# Reworking a minibinder against a PaaI family thioesterase

The starting design was a 91-residue minibinder directed at a PaaI family thioesterase from a Clostridiaceae bacterium. All structures and outcomes here came from computational prediction, and none was measured in an assay.

Target sequence: MKEDMTKLTQNDRVAELLGIRLAAVDIGYSLAELTIRQDHLNGVGTLHGGIIFSLADYAFAVAVNSGGVPTLAVNANISYFKPPRGPVVRAEAKVISSGRKVCCCEVEIRDDDGTPVAKFSGTGYRKTVPSKGE

Starting binder: MEELIKLESKYSSAEITKEGKRYDIRYRRFNRPIGFVDARNISKSTIKRIIERLIERLEEEIPEEPPEERRYLRRLIRALKRLLRKLDREQ

This is the structural model for those sequences.
């Protein structure tokens, strides 16, 4: 059922550790989700900003790599609006600009009821894929 | 459990169900290496966003599909748009 997506998710050890799951993927698009656990919380009992960043970064990576050209993040910025209530937080990634070497992807992070809780923006750099015959 | 959409073709399947105020959506293309949705127990606002994105992608893909799949996809898009309008009116 998820065989064709195994390569996009297979070796992300951080996502596995945190319980991040992929709910949707298409070319230039992903939707990832996380069920909040006690060990995701910061010292005041809200979802840790680093966990929100990790969820967004996962969605970003899936979206920018969805076209088959290996792509690495070279810049990322996140703004946090409000703590989510849960139980599930979702990150929706959309590539908004894609060039041969550089792409830009926006990620909206939302609470379980759809309320926006953060916005992530990232820049990806595409590795050169060898030409046929190389 | 209420079945809102259930449509299948040789190349894809789509199913949307409702239980209470929560929704499930499953969508899969069998003739492409990528493209699926499997989101469970999601809110009305979340399924609306997923449906909007799905409609957009399906409309972009139609010209590349065989005639029988094009007819199916148009039927699916119409069903998705009708559901989206129903969801919009309920708020």
């Amino acid at each position: 059922m998820k065989e064709d997506m195994t390569k996009l998710t297979q070796n992300d050890r951080v996502a596995e550790l945190l319980g991040i799951r992929l709910a949707a993927v298409d070319i230039g698009y992903s939707l990832a989700e996380l069920t909040i656990r006690q060990d995701h919380l910061n010292g005041v009992g809200t979802l840790h900003g680093g966990i929100i960043f990790s969820l967004a970064d996962y969605a970003f990576a899936v979206a920018v790599n969805s076209g088959g050209v290996p792509t690495l993040a070279v810049n990322a910025n996140i703004s946090y609006f409000k703590p989510p209530r849960g139980p599930v937080v979702r990150a929706e990634a959309k590539v908004i600009s894609s060039g041969r070497k550089v792409c830009c992807c926006e990620v909206e992070i939302r609470d379980d009821d759809g309320t926006p809780v953060a916005k992530f923006s990232g820049t990806g750099y595409r590795k050169t894929v060898p030409s046929k015959g190389e | 459990m209420e079945e809102l959409i259930k449509l299948e073709s040789k190349y894809s399947s789509a199913e949307i169900t409702k239980e209470g105020k929560r929704y499930d959506i499953r969508y899969r293309r069998f003739n492409r290496p990528i493209g699926f949705v499997d989101a469970r127990n999601i809110s009305k606002s979340t399924i609306k966003r997923i449906i909007e994105r799905l409609i957009e992608r399906l409309e972009e893909e139609i010209p590349e599909e065989p005639p029988e799949e094009r007819r199916y996809l148009r039927r699916l898009i119409r069903a998705l748009k009708r559901l989206l309008r129903k969801l919009d009116r309920e708020q």

The binder laid its fourth strand alongside a target strand, with backbone hydrogen bonds from binder F36 to target V25 and from binder D38 to target A23. Just upstream, binder I34 nestled among target M5, V25, D26, I27 and S66. The binder's first helix crossed the neighbouring sheet, placing R49 by target E92, I50 on target L31, R53 on target Y29 and R57 on target D26. Each mutant was made from, and compared with, the best design up to that point, called the reference.

## 1. R22->V, R28->H and R53->K

With these three swaps introduced, predicted affinity fell sharply. Binder R22 and R28 had formed salt bridges with target D112 and D4, while binder R53 had rested on target Y29. The mutant could not be placed reliably. Losing two ion pairs was a plausible cause, but no single swap could be blamed.

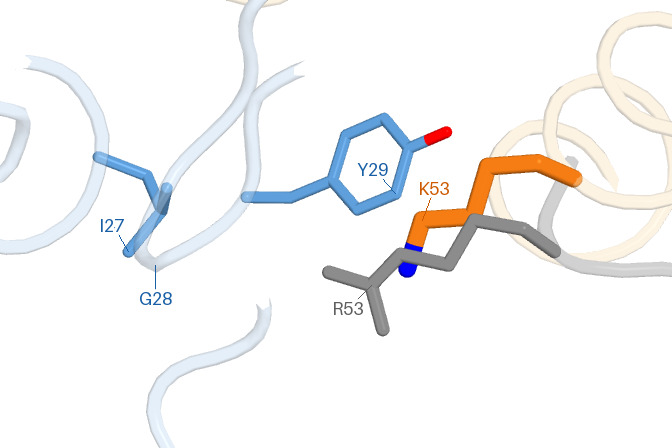
Binder R53->K near target I27, G28 and Y29, with the old side chain gray, the new one orange and target residues blue. Only one of the repeated predictions is pictured each time, with dashes for its possible hydrogen bonds; the discussion ignores those that don't recur across predictions.

## 2. P33->R, V37->S and S43->K

For this variant, the modelled interface bound far worse. Binder P33 had only grazed target D4, but binder V37 had packed against target A24, and binder S43 had hydrogen-bonded to the backbone of target D112. No convincing pose emerged. Serine might have covered the alanine poorly, or lysine might have crowded the serine's place.

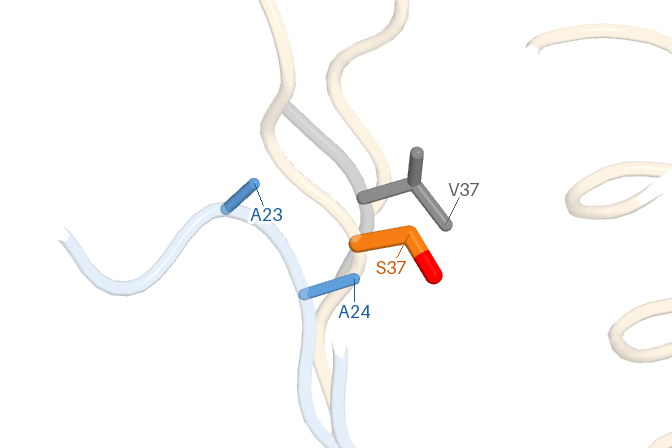
Binder V37->S with target A23 and A24.

## 3. R22->D

The prediction for R22->D was that binding dropped steeply. The arginine, on the binder's third strand, had paired with target D112 despite lying near the positive target R90. Aspartate left the docking uncertain. Since valine had also featured in a heavy loss, the likeliest reading was that the salt bridge mattered more than the nearby like charge.

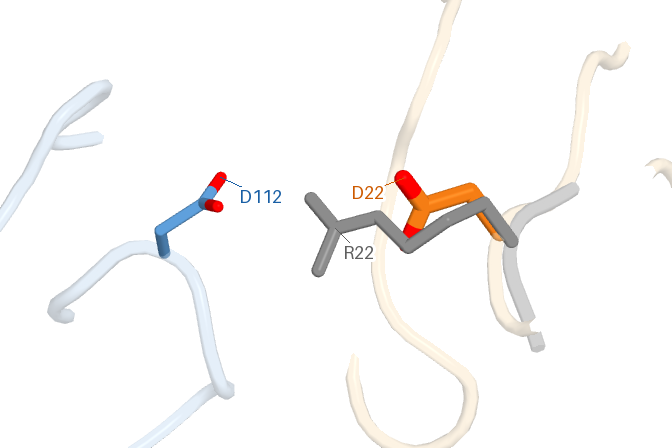
Binder R22->D, laid onto the earlier design's pose, beside target D112.

## 4. I42->V

Next came I42->V, which gave a looser predicted binder than the reference. At the end of the binder's fourth strand, both side chains packed against target R90, and the mutant even gained a backbone hydrogen bond from binder G35 to target V25. The contacts offered no clear explanation, though valine, one carbon smaller, may have covered the arginine less well.

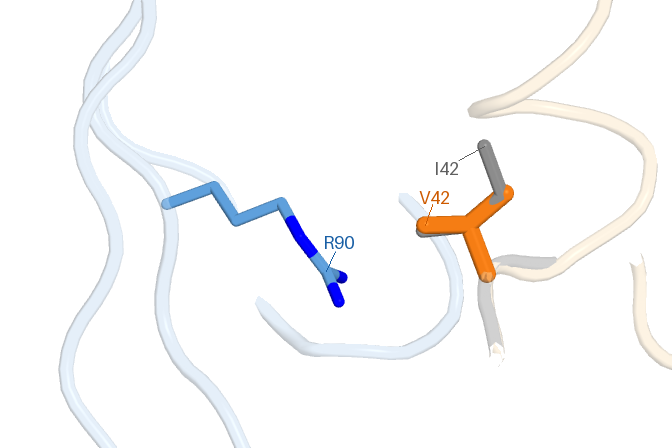
Binder I42->V against target R90.

## 5. D38->M

Against the target, the D38->M variant was predicted to perform far worse than the reference. Its backbone hydrogen bond to target A23 survived, but binder I34 lost touch with target M5, and binder F36 with target A24. A long, nonpolar side chain in place of the short acid apparently disturbed how the strand was seated.

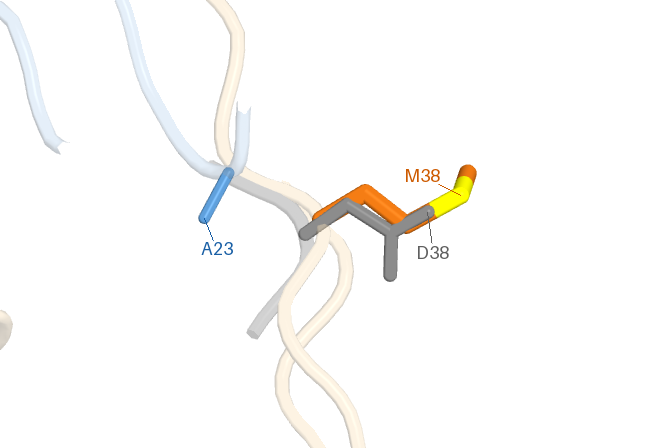
Binder D38->M beside target A23.

## 6. F36->W, A39->L and R49->E

F36->W, A39->L and R49->E together diminished predicted affinity. Binder W36 kept its backbone bond to target V25 and traded target M5 for A23, while binder L39 packed against target A23 and L31, where alanine had made little contact. Binder E49, however, lost the arginine's salt bridges to target E92 and E108, and binder I42 came away from target R90. The charge reversal was a natural suspect, though it was not isolated.

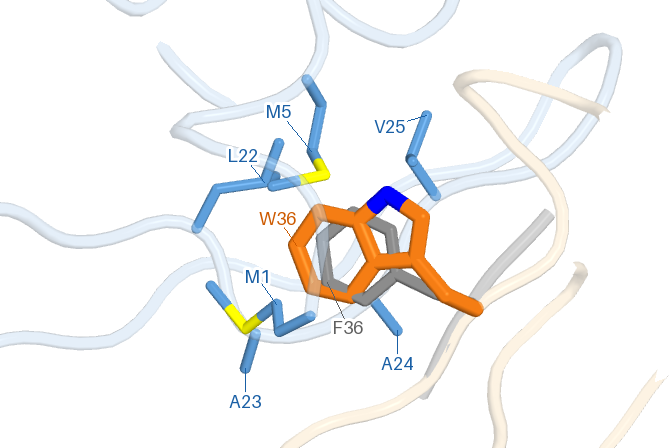
Binder F36->W among target M1, M5, L22, A23, A24 and V25.

## 7. R49->I

With R49->I introduced, computed affinity fell a long way. From the binder's helix, the arginine had reached target E92 and E108 and lain against target R110. With isoleucine there was no dependable pose. As with glutamate, the positive charge was gone, which suggested that this patch favoured a long cationic side chain despite the nearby target K94 and R110.

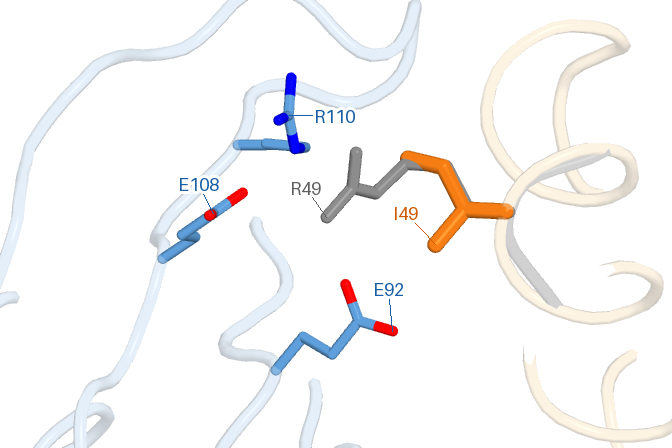
Binder R49->I, laid onto the earlier design's pose, with target E92, E108 and R110.

## 8. I34->V

For the I34->V variant, the interface was predicted to bind better. In the loop before the binder's fourth strand, valine kept the contacts with target D26 and I27 but gave up M5, V25 and S66. Binder G35 gained a backbone hydrogen bond to target V25. The smaller residue may have let the strands close up, although that bond had also appeared in mutants 4 and 6, so it was not sufficient alone. This became the reference.

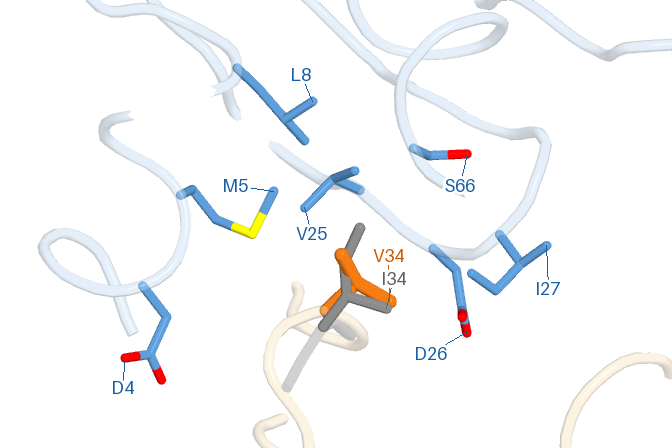
Binder I34->V with target D4, M5, L8, V25, D26, I27 and S66.

## 9. L58->R

The call for L58->R was that predicted binding went up. Leucine on the binder's helix had made no lasting target contact, whereas arginine formed a salt bridge with target D26, a pairing that binder R57 gave up. Binder V34 also packed against target V25. Position 58 perhaps offered a better approach to the aspartate. The swap was carried forward alongside V34.

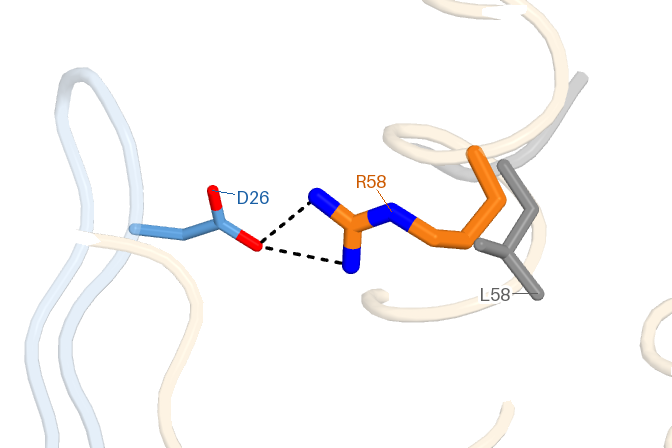
Binder L58->R with target D26.

## 10. A39->S

A39->S produced a looser modelled binder than the reference. Alanine, in the binder's fourth strand, had just brushed target A23, and serine made a hydrogen bond to target E33. Meanwhile binder R28 lost its packing on target M1, and binder F36 on target M1 and M5. The new bond seemingly did not repay the cost of taking water away from two polar groups.

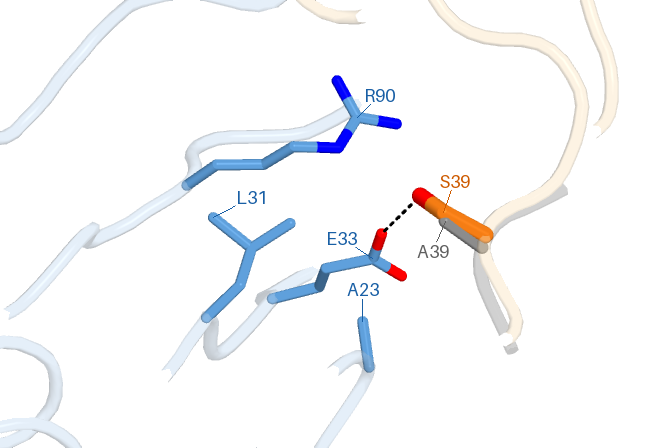
Binder A39->S with target A23, L31, E33 and R90.

## 11. R28->K, D38->L and I50->Y

This triple variant was predicted to perform much worse than the reference. Binder R28 had touched target M1, binder D38 had paired with target A23, and binder I50 had sat on target L31. The new arrangement could not be modelled with confidence. Leucine at 38 recalled the earlier methionine, and tyrosine might have been too bulky at 50, but their effects could not be separated.

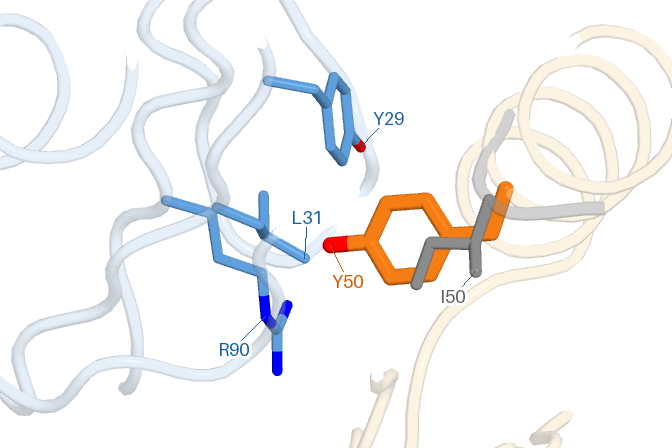
Binder I50->Y with target Y29, L31 and R90.

## 12. I42->Q

I42->Q left predicted affinity below that of the reference. Glutamine still lay against target R90 and added hydrogen bonds to it and to target E33, while the backbone of binder N41 also bonded to R90. As in mutant 10, the packing on target M1 and M5 was lost. Taken with the valine result, this suggested that isoleucine's nonpolar bulk was worth more than extra polar bonds.

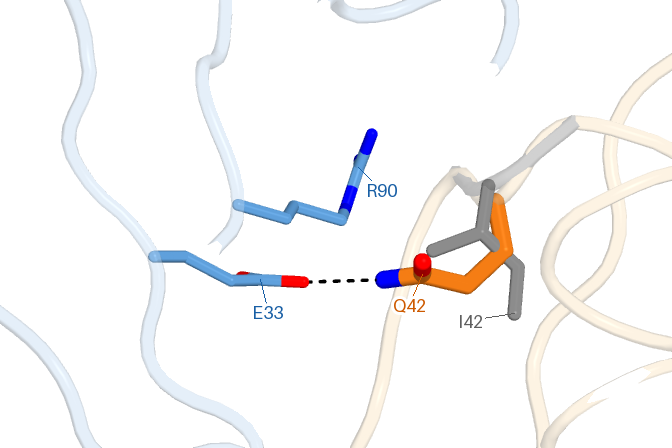
Binder I42->Q with target E33 and R90.

## 13. P33->H, F36->S and D38->F

With these swaps introduced, predicted affinity dropped heavily. Binder H33, like the proline, only skimmed the target. Binder S36 and F38 kept their backbone bonds to target V25 and A23, but serine lost the phenylalanine's packing on target M1, M5 and V25. That loss could have contributed, as could another hydrophobic residue at 38.

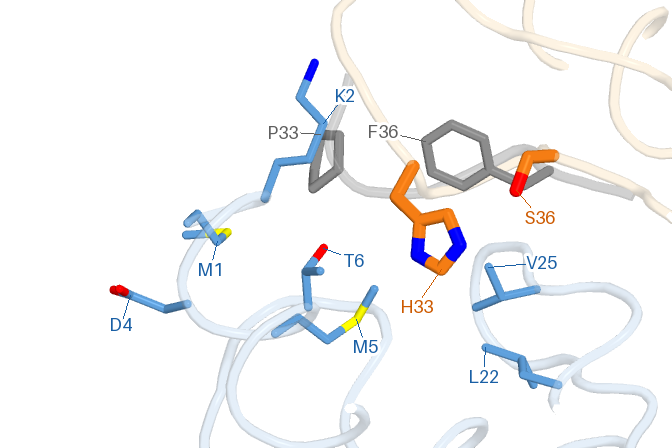
Binder F36->S and P33->H with target M1, K2, D4, M5, T6, L22 and V25.

## 14. R57->N

For the R57->N variant, the modelled interface bound about as well as before. The arginine had packed against target D26 and I27. Asparagine retained the D26 contact and added a hydrogen bond to it, and binder D38 gained a salt bridge with target R21. With binder R58 available to pair with D26, a charge at 57 seemed dispensable. The reference stayed unchanged.

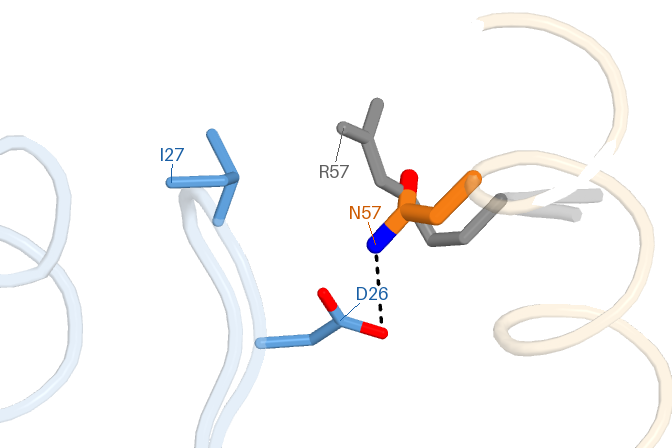
Binder R57->N with target D26 and I27.

## 15. D38->E, R40->K and R58->N

For D38->E, R40->K and R58->N, predicted binding was down by a wide margin. Binder E38 kept the backbone bond to target A23, and binder K40 remained at the fringe of target R90. Binder N58 lost the salt bridge to target D26, although binder R57 resumed it, and binder S45 lost its bond to the backbone of target D113. Removing the helpful R58 probably hurt, but the longer acid at 38 may have too.

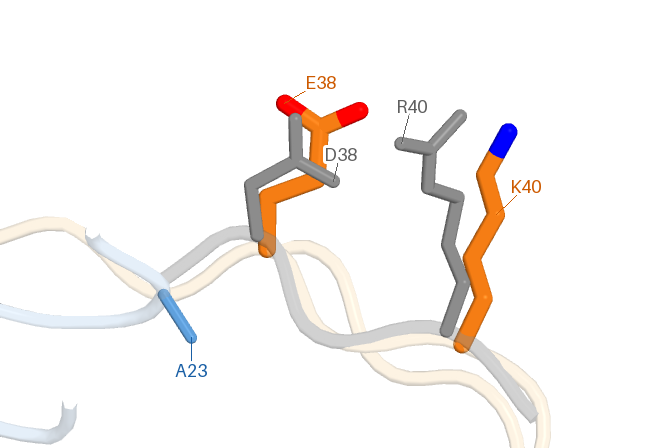
Binder D38->E and R40->K, with target A23.

## 16. V37->Q, R53->Q and R57->E

This combination yielded a far looser predicted binder than the reference. Binder V37 had covered target A24, and binder R53 had lain on target Y29 while bonding to the backbone of target I27. The mutant found no trustworthy pose. Glutamate at 57 would have faced target D26, so repulsion was plausible, as was lost packing at the other two sites.

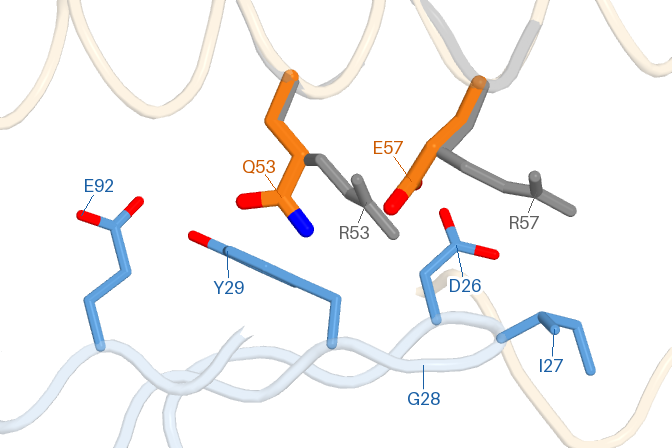
Binder R53->Q and R57->E, laid onto the earlier design's pose, with target D26, I27, G28, Y29 and E92.

## 17. F36->Q, I50->V and R57->N

Against the target, this variant was predicted to outperform the reference. Binder Q36 kept both the backbone bond and the packing with target V25 while releasing M1 and M5. Binder V50 drew back from target L31, binder N57 hydrogen-bonded to target D26, and binder R53 gained a bond to the backbone of target G28. Slimmer side chains may have let the helix settle. R57->N alone had been neutral, so the gain presumably needed at least one of the other swaps. All three entered the reference.

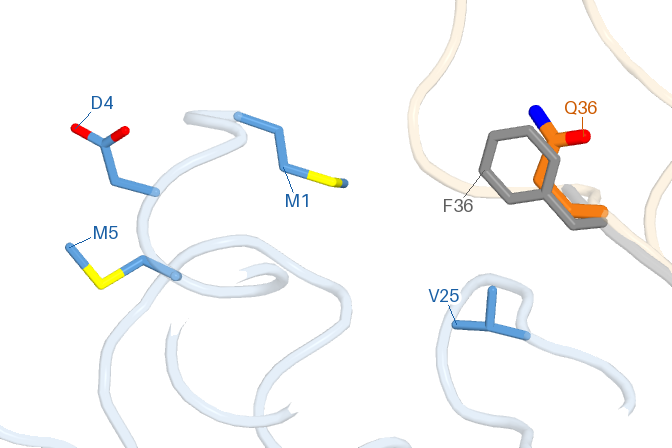
Binder F36->Q with target M1, D4, M5 and V25.

## 18. I42->R

I42->R greatly diminished predicted affinity. Isoleucine had packed against target R90, and with arginine the binder had no well-defined placement. A positive charge facing another was the likely trouble, in keeping with the preference for isoleucine over both valine and glutamine.

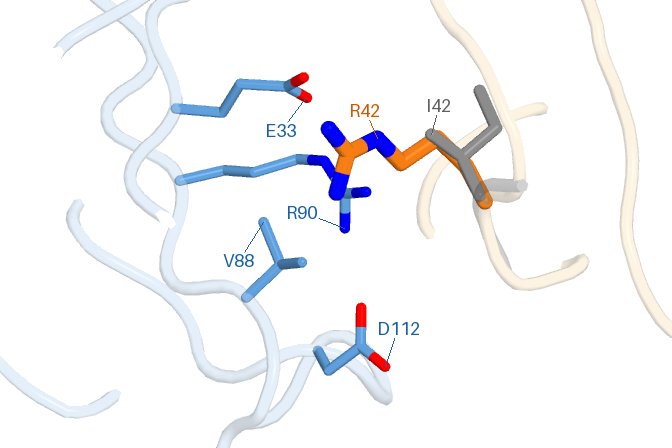
Binder I42->R, laid onto the earlier design's pose, with target E33, V88, R90 and D112.

## What this target wants from a binder

The best design overall was mutant 17, carrying I34->V, F36->Q, I50->V, R57->N and L58->R. Its interface was modelled with confidence, and it was predicted to bind far better than the starting design.

Final binder: MEELIKLESKYSSAEITKEGKRYDIRYRRFNRPVGQVDARNISKSTIKRVIERLIENREEEIPEEPPEERRYLRRLIRALKRLLRKLDREQ

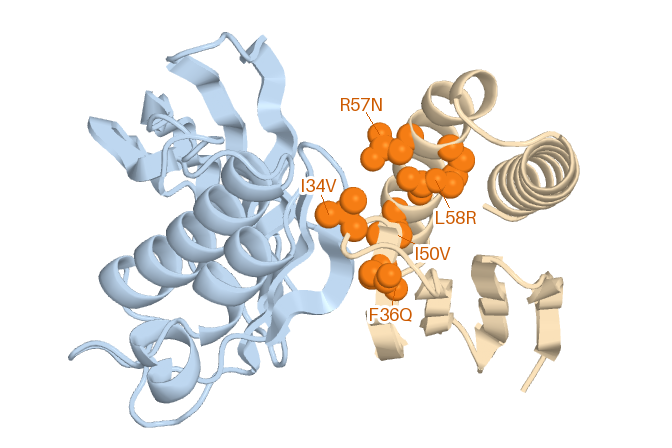
The whole final complex, with the target pale blue, the binder pale orange and side chains that differ from the start as orange spheres.

The predictions favoured a binder strand paired through its backbone with target A23 and V25, using positions 35, 36 and 38. Along it, they preferred a compact valine at 34, alanine over serine at 39, and isoleucine at 42 against target R90. Binder V37 stayed on target A24, though it was never changed alone. Every mutant that replaced binder D38 fared much worse, and in the final model this aspartate paired with target R21. An aromatic ring at 36 was unnecessary, at least alongside V50 and N57.

Around that strand, the predictions favoured arginines facing the target's acids: binder R22 at D112, R49 at E92 and R58 at D26. Neutral asparagine sufficed at binder 57, and binder R53 remained over target Y29. The changes to avoid were removing those salt bridges, putting a hydrophobic residue at 38, placing a positive charge against target R90, and giving up nonpolar packing at 42 for extra hydrogen bonds.